Editing a nanobody against a type VI secretion protein

The target is a type VI secretion protein from Erwiniaceae, or possibly one domain of it. The site in question combines a short, exposed strand with neighboring helices and loops.

Target sequence: MKKFLMLFALTLSPAALAITPPVPDSFKQPQIFSNWLLNRCAGKASTDKAFTNDAFKSASAWLEVSHLPVEAFSDGDKLINAYLKMNLTGSVTGNFNMMKCTLLSQSQDAEALYNKYKK

Starting nanobody sequence: QVQLQESGGGLVQAGGSLRLSCAASGTTVSINPMGWYRQAPGKERELVAGILSRDLRVYADSVKGRFTISRDNAKNTVYLQMNSLKPEDTAVYYCAVARRGGLSLSGSGAYWGQGTQVTVSS

The two are predicted to dock like this:
């Protein structure tokens, strides 16, 4: 009895994509400033010490690759404080502090502050 | 072209109420962030109230609990109900619609109306 040769179709599994995380200094300078604003704002908004410490360390990492002068970050803290004072209200109760921080980081105010100090 | 026409301003005594209206054309109030800003003499323009999305409103701390922003999508109109008015509320009030990046505290990047004067006497 001759065994039937099973034709094994070579199924190419989709290769798992190697995910290479971008490094902070590979970002464009406007996005670096937006990321600093986001992390700095999140840290200032939180009452959890562990989260605040992580957020401030993350903001410092973005600051290290920024080309902006120190005054930009001083003015950035003032802008963060102004956004955190906003009163957001919706169908869900809450302070919306993370919404305030994401709105800030993507805002025309953030863009104007960046443009004030870019050189 | 986007056009915003404010109305409903005027003189009112402290503790009184006013309702501002902003009729919009060339934009759709149901899908674009809309807001009210005010500017008192010698002061910077400030965000008073905004509709950021279908379910999200923003208010300045100084007007929280006294002012209410709303919209009528069928009339393409945004309203600001102002209750318990104070002399500090005296300003030119501007309607604005965001172009890009949403509403900001300064209102930069928005289309603006011509403004309506609100004067609150003591």
């Amino acid at each position: 009895m001759k065994k039937f040769l099973m034709l094994f179709a070579l199924t190419l599994s989709p290769a798992a994509l190697a995910i290479t995380p971008p490094v902070p200094d590979s970002f464009k300078q406007p996005q670096i400033f937006s990321n600093w604003l986001l992390n700095r704002c999140a840290g200032k908004a939180s009452t959890d010490k562990a989260f605040t410490n992580d957020a401030f360390k993350s903001a410092s990492a973005w600051l290290e690759v920024s080309h902006l002068p120190v005054e930009a970050f001083s003015d950035g803290d003032k802008l963060i404080n102004a956004y955190l004072k906003m009163n957001l209200t919706g169908s869900v109760t809450g302070n919306f502090n993370m919404m305030k921080c994401t709105l800030l980081s993507q805002s025309q105010d953030a863009e104007a502050l960046y443009n004030k100090y870019k050189k | 072209q986007v056009q915003l026409q404010e109305s409903g301003g005027g003189l009112v005594q402290a503790g009184g109420s006013l309702r501002l209206s902003c009729a919009a054309s060339g934009t759709t109030v149901s899908i674009n962030p809309m807001g009210w800003y005010r500017q008192a003499p010698g002061k910077e323009r400030e965000l008073v109230a905004g509709i950021l999305s279908r379910d999200l409103r923003v208010y300045a701390d100084s007007v929280k609990g006294r002012f209410t922003i709303s919209r009528d999508n069928a009339k393409n109109t945004v309203y600001l109900q102002m209750n318990s008015l104070k002399p500090e509320d005296t300003a030119v009030y501007y309607c604005a619609v965001a172009r890009r990046g949403g509403l900001s505290l300064s209102g930069s990047g928005a289309y603006w109306g011509q403004g309506t004067q609100v004067t609150v006497s003591s």

Residues are numbered sequentially along each chain, not by an antibody scheme. All structures and binding outcomes here are computed predictions, untested by experiment.

The nanobody begins with its CDR2 loop along the target's strand and its CDR3 loop against the helices. Each variant is made from, and compared with, the best design so far, called the parent sequence.

The first edit is Y59K, in CDR2, where the tyrosine pairs backbone to backbone with target N87 and makes a further hydrogen bond to it. The model reports essentially unaltered binding, and the parent sequence stays. Lysine keeps only the backbone pairing, which probably matters most here and needs no particular side chain.

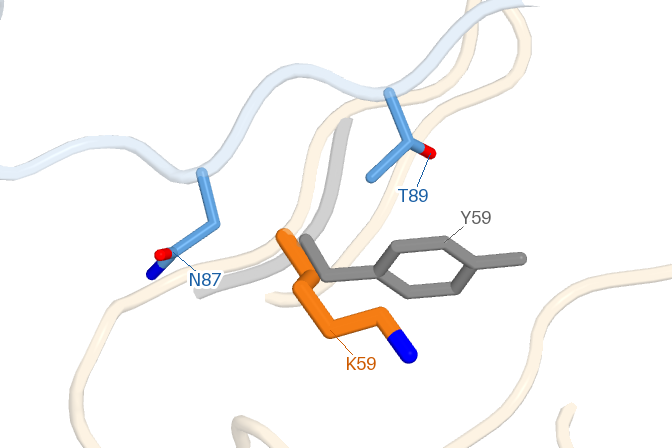
Y59K beside target N87 and T89, with the old side chain in gray, the new one in orange and target residues in blue. In every panel, a dashed line is a polar contact in that particular model; some don't hold up in repeat predictions, and the text doesn't count them.

S108I changes a CDR3 serine that only grazes target Q108 and D109. In predicted binding, the advantage goes to the variant, which becomes the parent sequence. Isoleucine rests against target Q108. Glutamine has a polar tip but a hydrocarbon stem, and covering that stem may explain the gain.

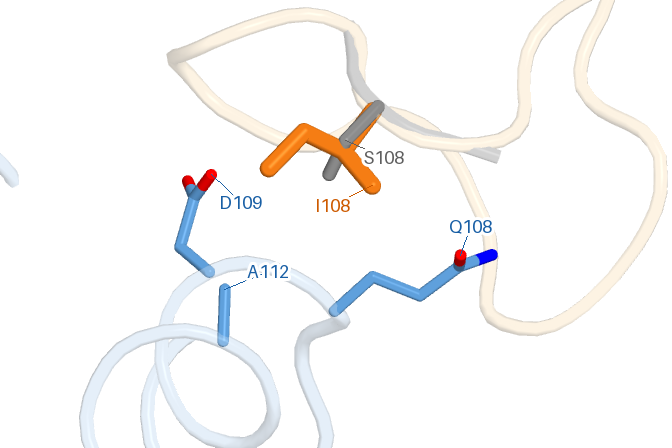
S108I with target Q108, D109 and A112.

The next variant combines D55E, L56I and L105S. In CDR2, D55 lightly touches target T89, G90 and S91, while L56 nestles against L88, F96 and M99. In CDR3, L105 lies on target A82, Y83 and M86, with backbone hydrogen bonds to Y83 and D109. Following these edits, the target is predicted to be bound far worse, so they are dropped. No reliable pose emerges. Trading a packed leucine for a small, polar serine is a plausible cause, though the edits cannot be separated.

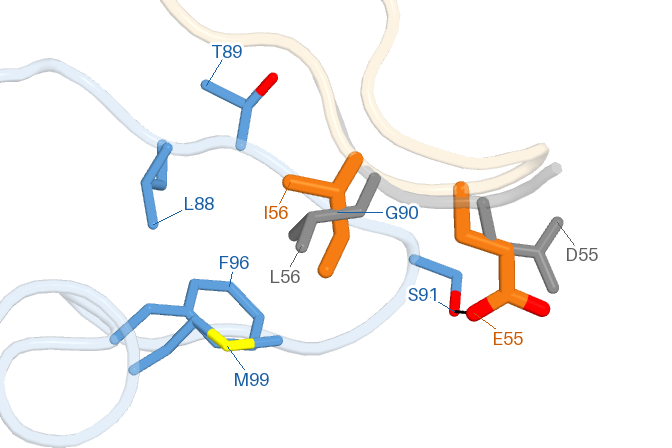
L56I and D55E with target L88, T89, G90, S91, F96 and M99.

V58T, G101A and L105I also come together. Binder V58 packs against target M86 and L88, binder G101 brushes target Q106, and L105 occupies its hydrophobic patch. This variant is expected to bind far less avidly than the parent sequence, which stands. A101 and I105 keep the earlier contacts, whereas T58 exchanges its packing for a hydrogen bond to the backbone of target N87. That lost packing is the likeliest cost, although the other edits may contribute.

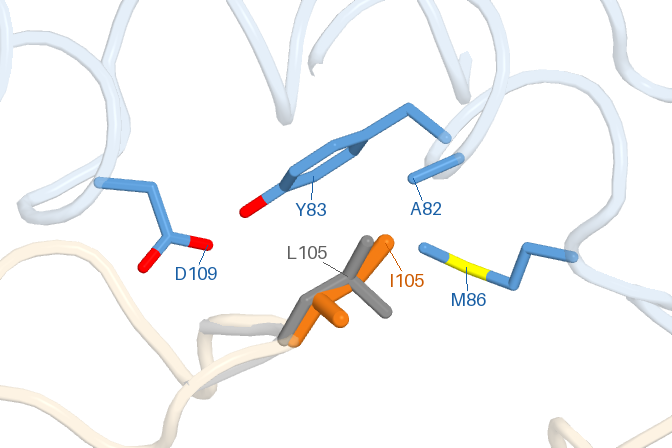
L105I with target A82, Y83, M86 and D109.

Now consider V58I, Y59K and S104A. Binder V58 sits on target M86 and L88, Y59 pairs with target N87, and S104 in CDR3 skims target Y83 and D109. Given these edits, the model expects improved binding, and all three join S108I in the parent sequence. I58 meets the same partners, K59 keeps the backbone pairing, and A104 lightly touches target Y83, Q108 and D109. Binder D55, though unedited, now packs against target S91 and pairs with its backbone. The larger isoleucine may fill its space better, but no single edit can take the credit.

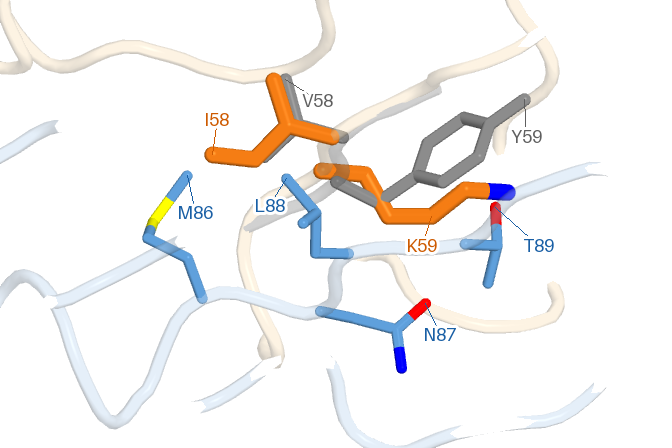
V58I and Y59K with target M86, N87, L88 and T89.

D55G, A104L and L105Y alter the aspartate paired with target S91, the lightly engaged alanine, and the leucine on target A82, Y83 and M86. The model reports severely impaired binding, leaving the parent sequence in place. It cannot position this variant with confidence. Adjacent bulkier side chains might crowd CDR3, and glycine might loosen CDR2.

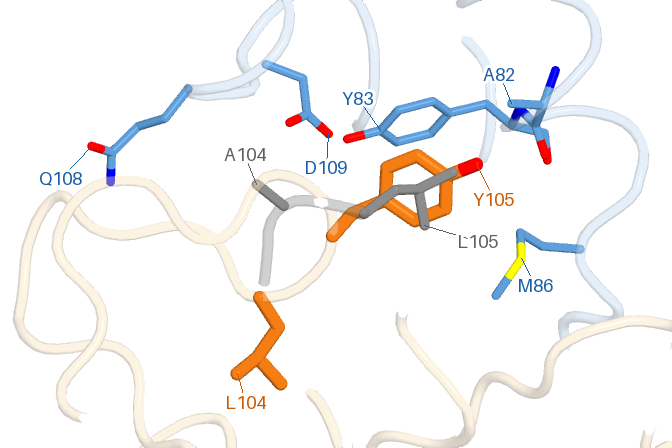
L105Y and A104L, laid onto the earlier design's pose, with target A82, Y83, M86, Q108 and D109.

K59Y and A104S restore starting residues, and I108E accompanies them. Beforehand, K59 pairs with target N87, A104 makes only glancing contact, and I108 leans on target Q108. The computed advantage lies with the parent sequence, which is kept. The edited positions retain their contacts, but binder D55 loses its backbone bond to target S91. The new glutamate may be repelled by nearby target D109, or the reversions may shift the loops.

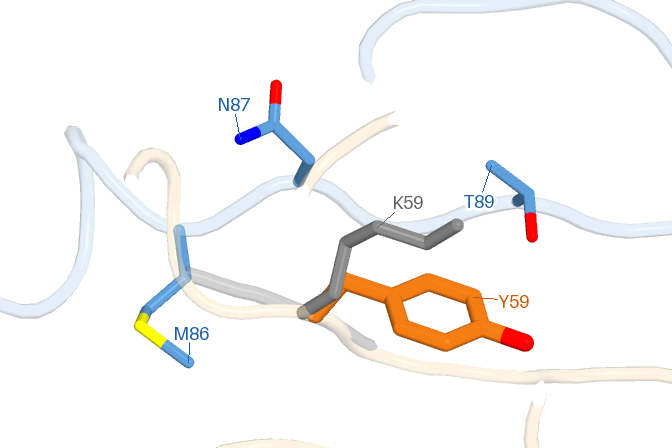
K59Y with target M86, N87 and T89.

L56A, I58T and I108K replace hydrophobic binder residues: L56 on target L88, F96 and M99, I58 on M86 and L88, and I108 on Q108. After these edits, the target is expected to be bound far worse, and the variant is set aside. There is no dependable structure to inspect, but shrinking one packing group and making the others polar or charged would plausibly weaken both loops' hold.

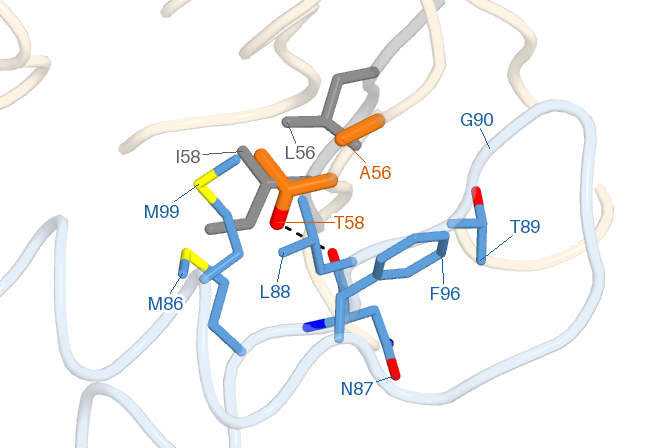
L56A and I58T with target M86, N87, L88, T89, G90, F96 and M99.

S106R edits a CDR3 serine that makes both backbone and side-chain hydrogen bonds with target D109. By prediction, this variant should bind much less avidly, so it is not kept. Despite its opposite charge, arginine hardly contacts D109. Binder G109 gains a backbone hydrogen bond to target Q108, but binder L56 loses target F96 and binder L105 loses its bond to target Y83. The long side chain probably cannot fit where serine does and displaces its neighbors.

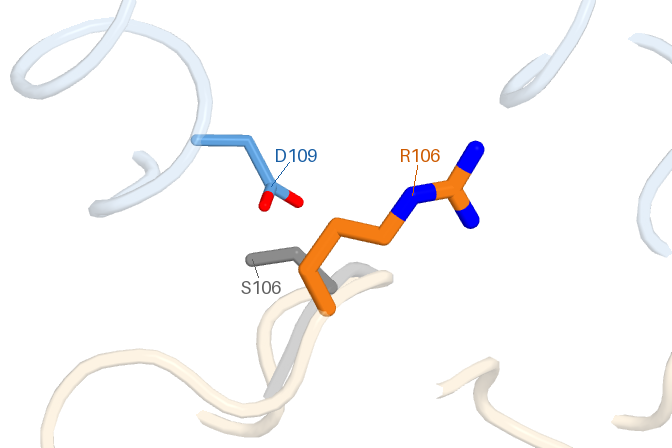
S106R with target D109.

G109R changes a CDR3 glycine that just reaches target Q108. Here the model expects greatly diminished binding, and the parent sequence stays. No trustworthy pose results, and so faint an original contact does not explain the loss. The loop may need glycine's small size or unusual backbone freedom.

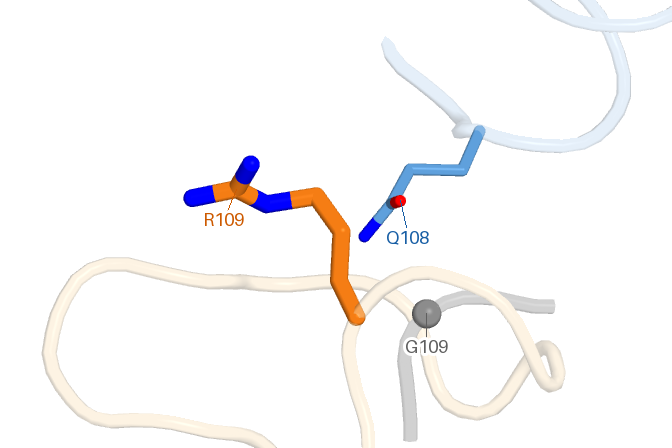
G109R, laid onto the earlier design's pose, with target Q108.

D55Q, L105A and I108N act on the binder's contacts with target S91, the A82, Y83 and M86 patch, and Q108, respectively. The computed result is sharply impaired binding, and none is carried forward. The model settles on no clear arrangement. Alanine probably covers too little of the patch, though the other edits may add to the cost.

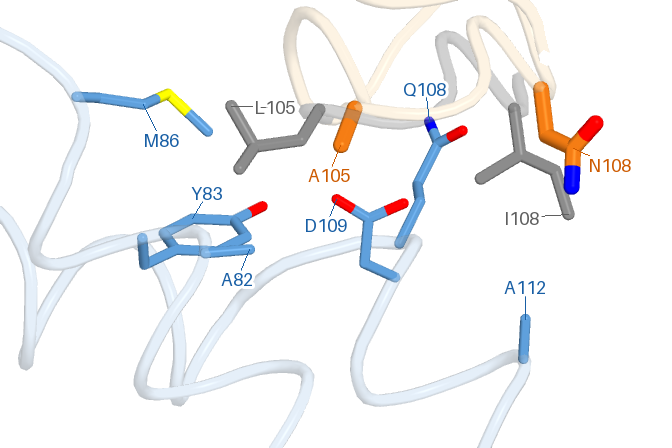
L105A and I108N with target A82, Y83, M86, Q108, D109 and A112.

L105P alone changes the leucine that covers that patch and makes backbone hydrogen bonds with target Y83 and D109. The predicted comparison strongly favors the parent sequence, which remains, and the variant has no convincing pose. Proline offers less reach, lacks a backbone NH and restricts the loop's shape, so both packing and hydrogen bonding may suffer.

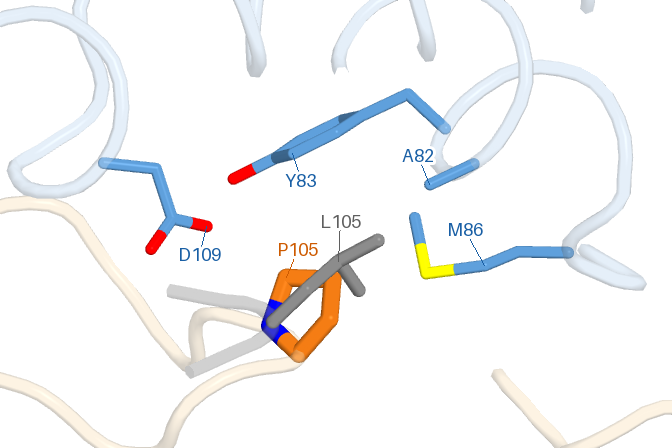
L105P with target A82, Y83, M86 and D109.

I108V shortens the binder side chain lying against target Q108 by one carbon. Following this edit, the target is predicted to be bound about as well as before, and the parent sequence keeps isoleucine. Valine still packs against Q108, suggesting that a modest branched hydrocarbon is enough.

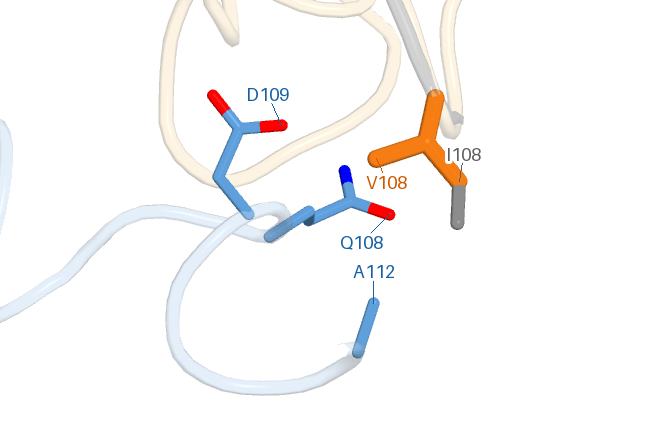
I108V with target Q108, D109 and A112.

L52S, D55S and L56V all fall in CDR2. L52 grazes target L88 and L103, D55 pairs with target S91, and L56 fits against target L88, F96 and M99. The variant is expected to bind far less avidly and is discarded. Its placement is uncertain. Valine may fall short of the leucine's partners, or the serines may unsettle the loop.

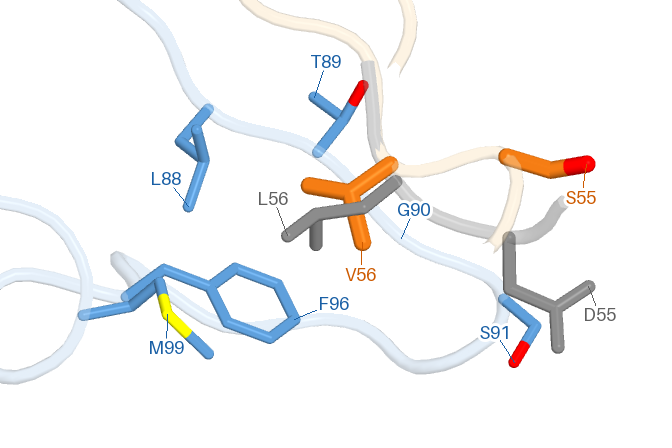
L56V and D55S, laid onto the earlier design's pose, with target L88, T89, G90, S91, F96 and M99.

S106G removes the side chain of the binder serine bonded to target D109. Given this edit, the model expects much weaker binding, and the parent sequence is unchanged. No credible pose is found. Since arginine also fares poorly here, the position probably needs a small hydrogen-bonding side chain.

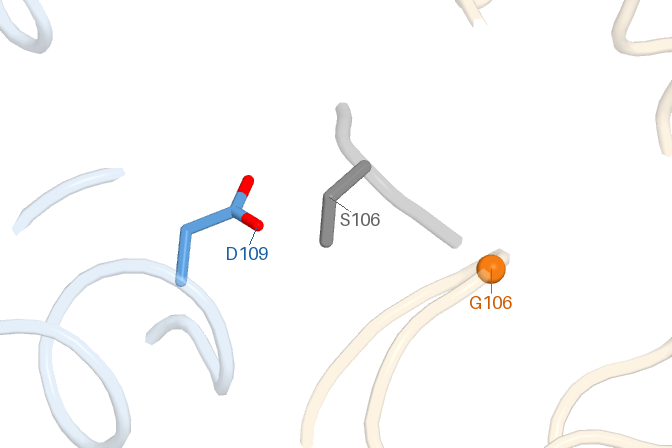
S106G with target D109.

The best design overall carries V58I, Y59K, S104A and S108I. It is predicted to bind far better than the starting nanobody, with moderate confidence in the modelled interface.

Final sequence: QVQLQESGGGLVQAGGSLRLSCAASGTTVSINPMGWYRQAPGKERELVAGILSRDLRIKADSVKGRFTISRDNAKNTVYLQMNSLKPEDTAVYYCAVARRGGLALSGIGAYWGQGTQVTVSS

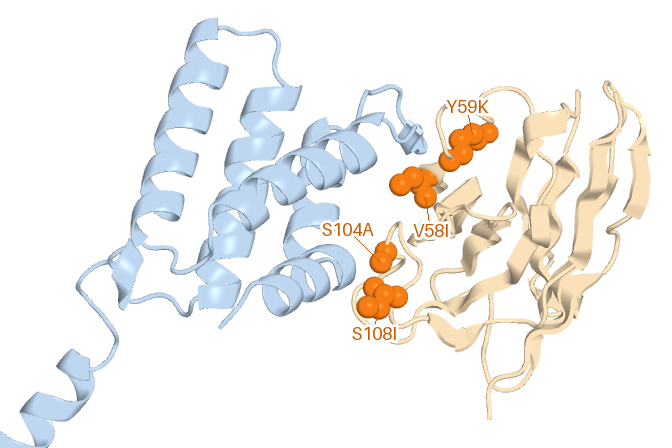
The whole final complex, with the target in pale blue, the binder in pale orange and side chains that differ from the start as orange spheres.

The predictions favor a binder that pairs with the target's backbone and covers the hydrophobic surface beside it. Binder positions 55, 57 and 59 supply the pairing, to target S91, T89 and N87, and position 59 accepts tyrosine or lysine. Aliphatic side chains supply the cover: leucine at 56 against target L88, F96 and M99, isoleucine or valine at 58 against M86 and L88, and leucine at 105 against A82, Y83 and M86. Evidence for these three comes mostly from combined edits.

Elsewhere in CDR3, the predictions favor serine at 106 to hydrogen bond with target D109, isoleucine or valine at 108 to lie against target Q108, and glycine at 109. They argue against proline at binder position 105, arginine or glycine at 106, arginine at 109 and, more tentatively, small or polar replacements at the hydrophobic contacts.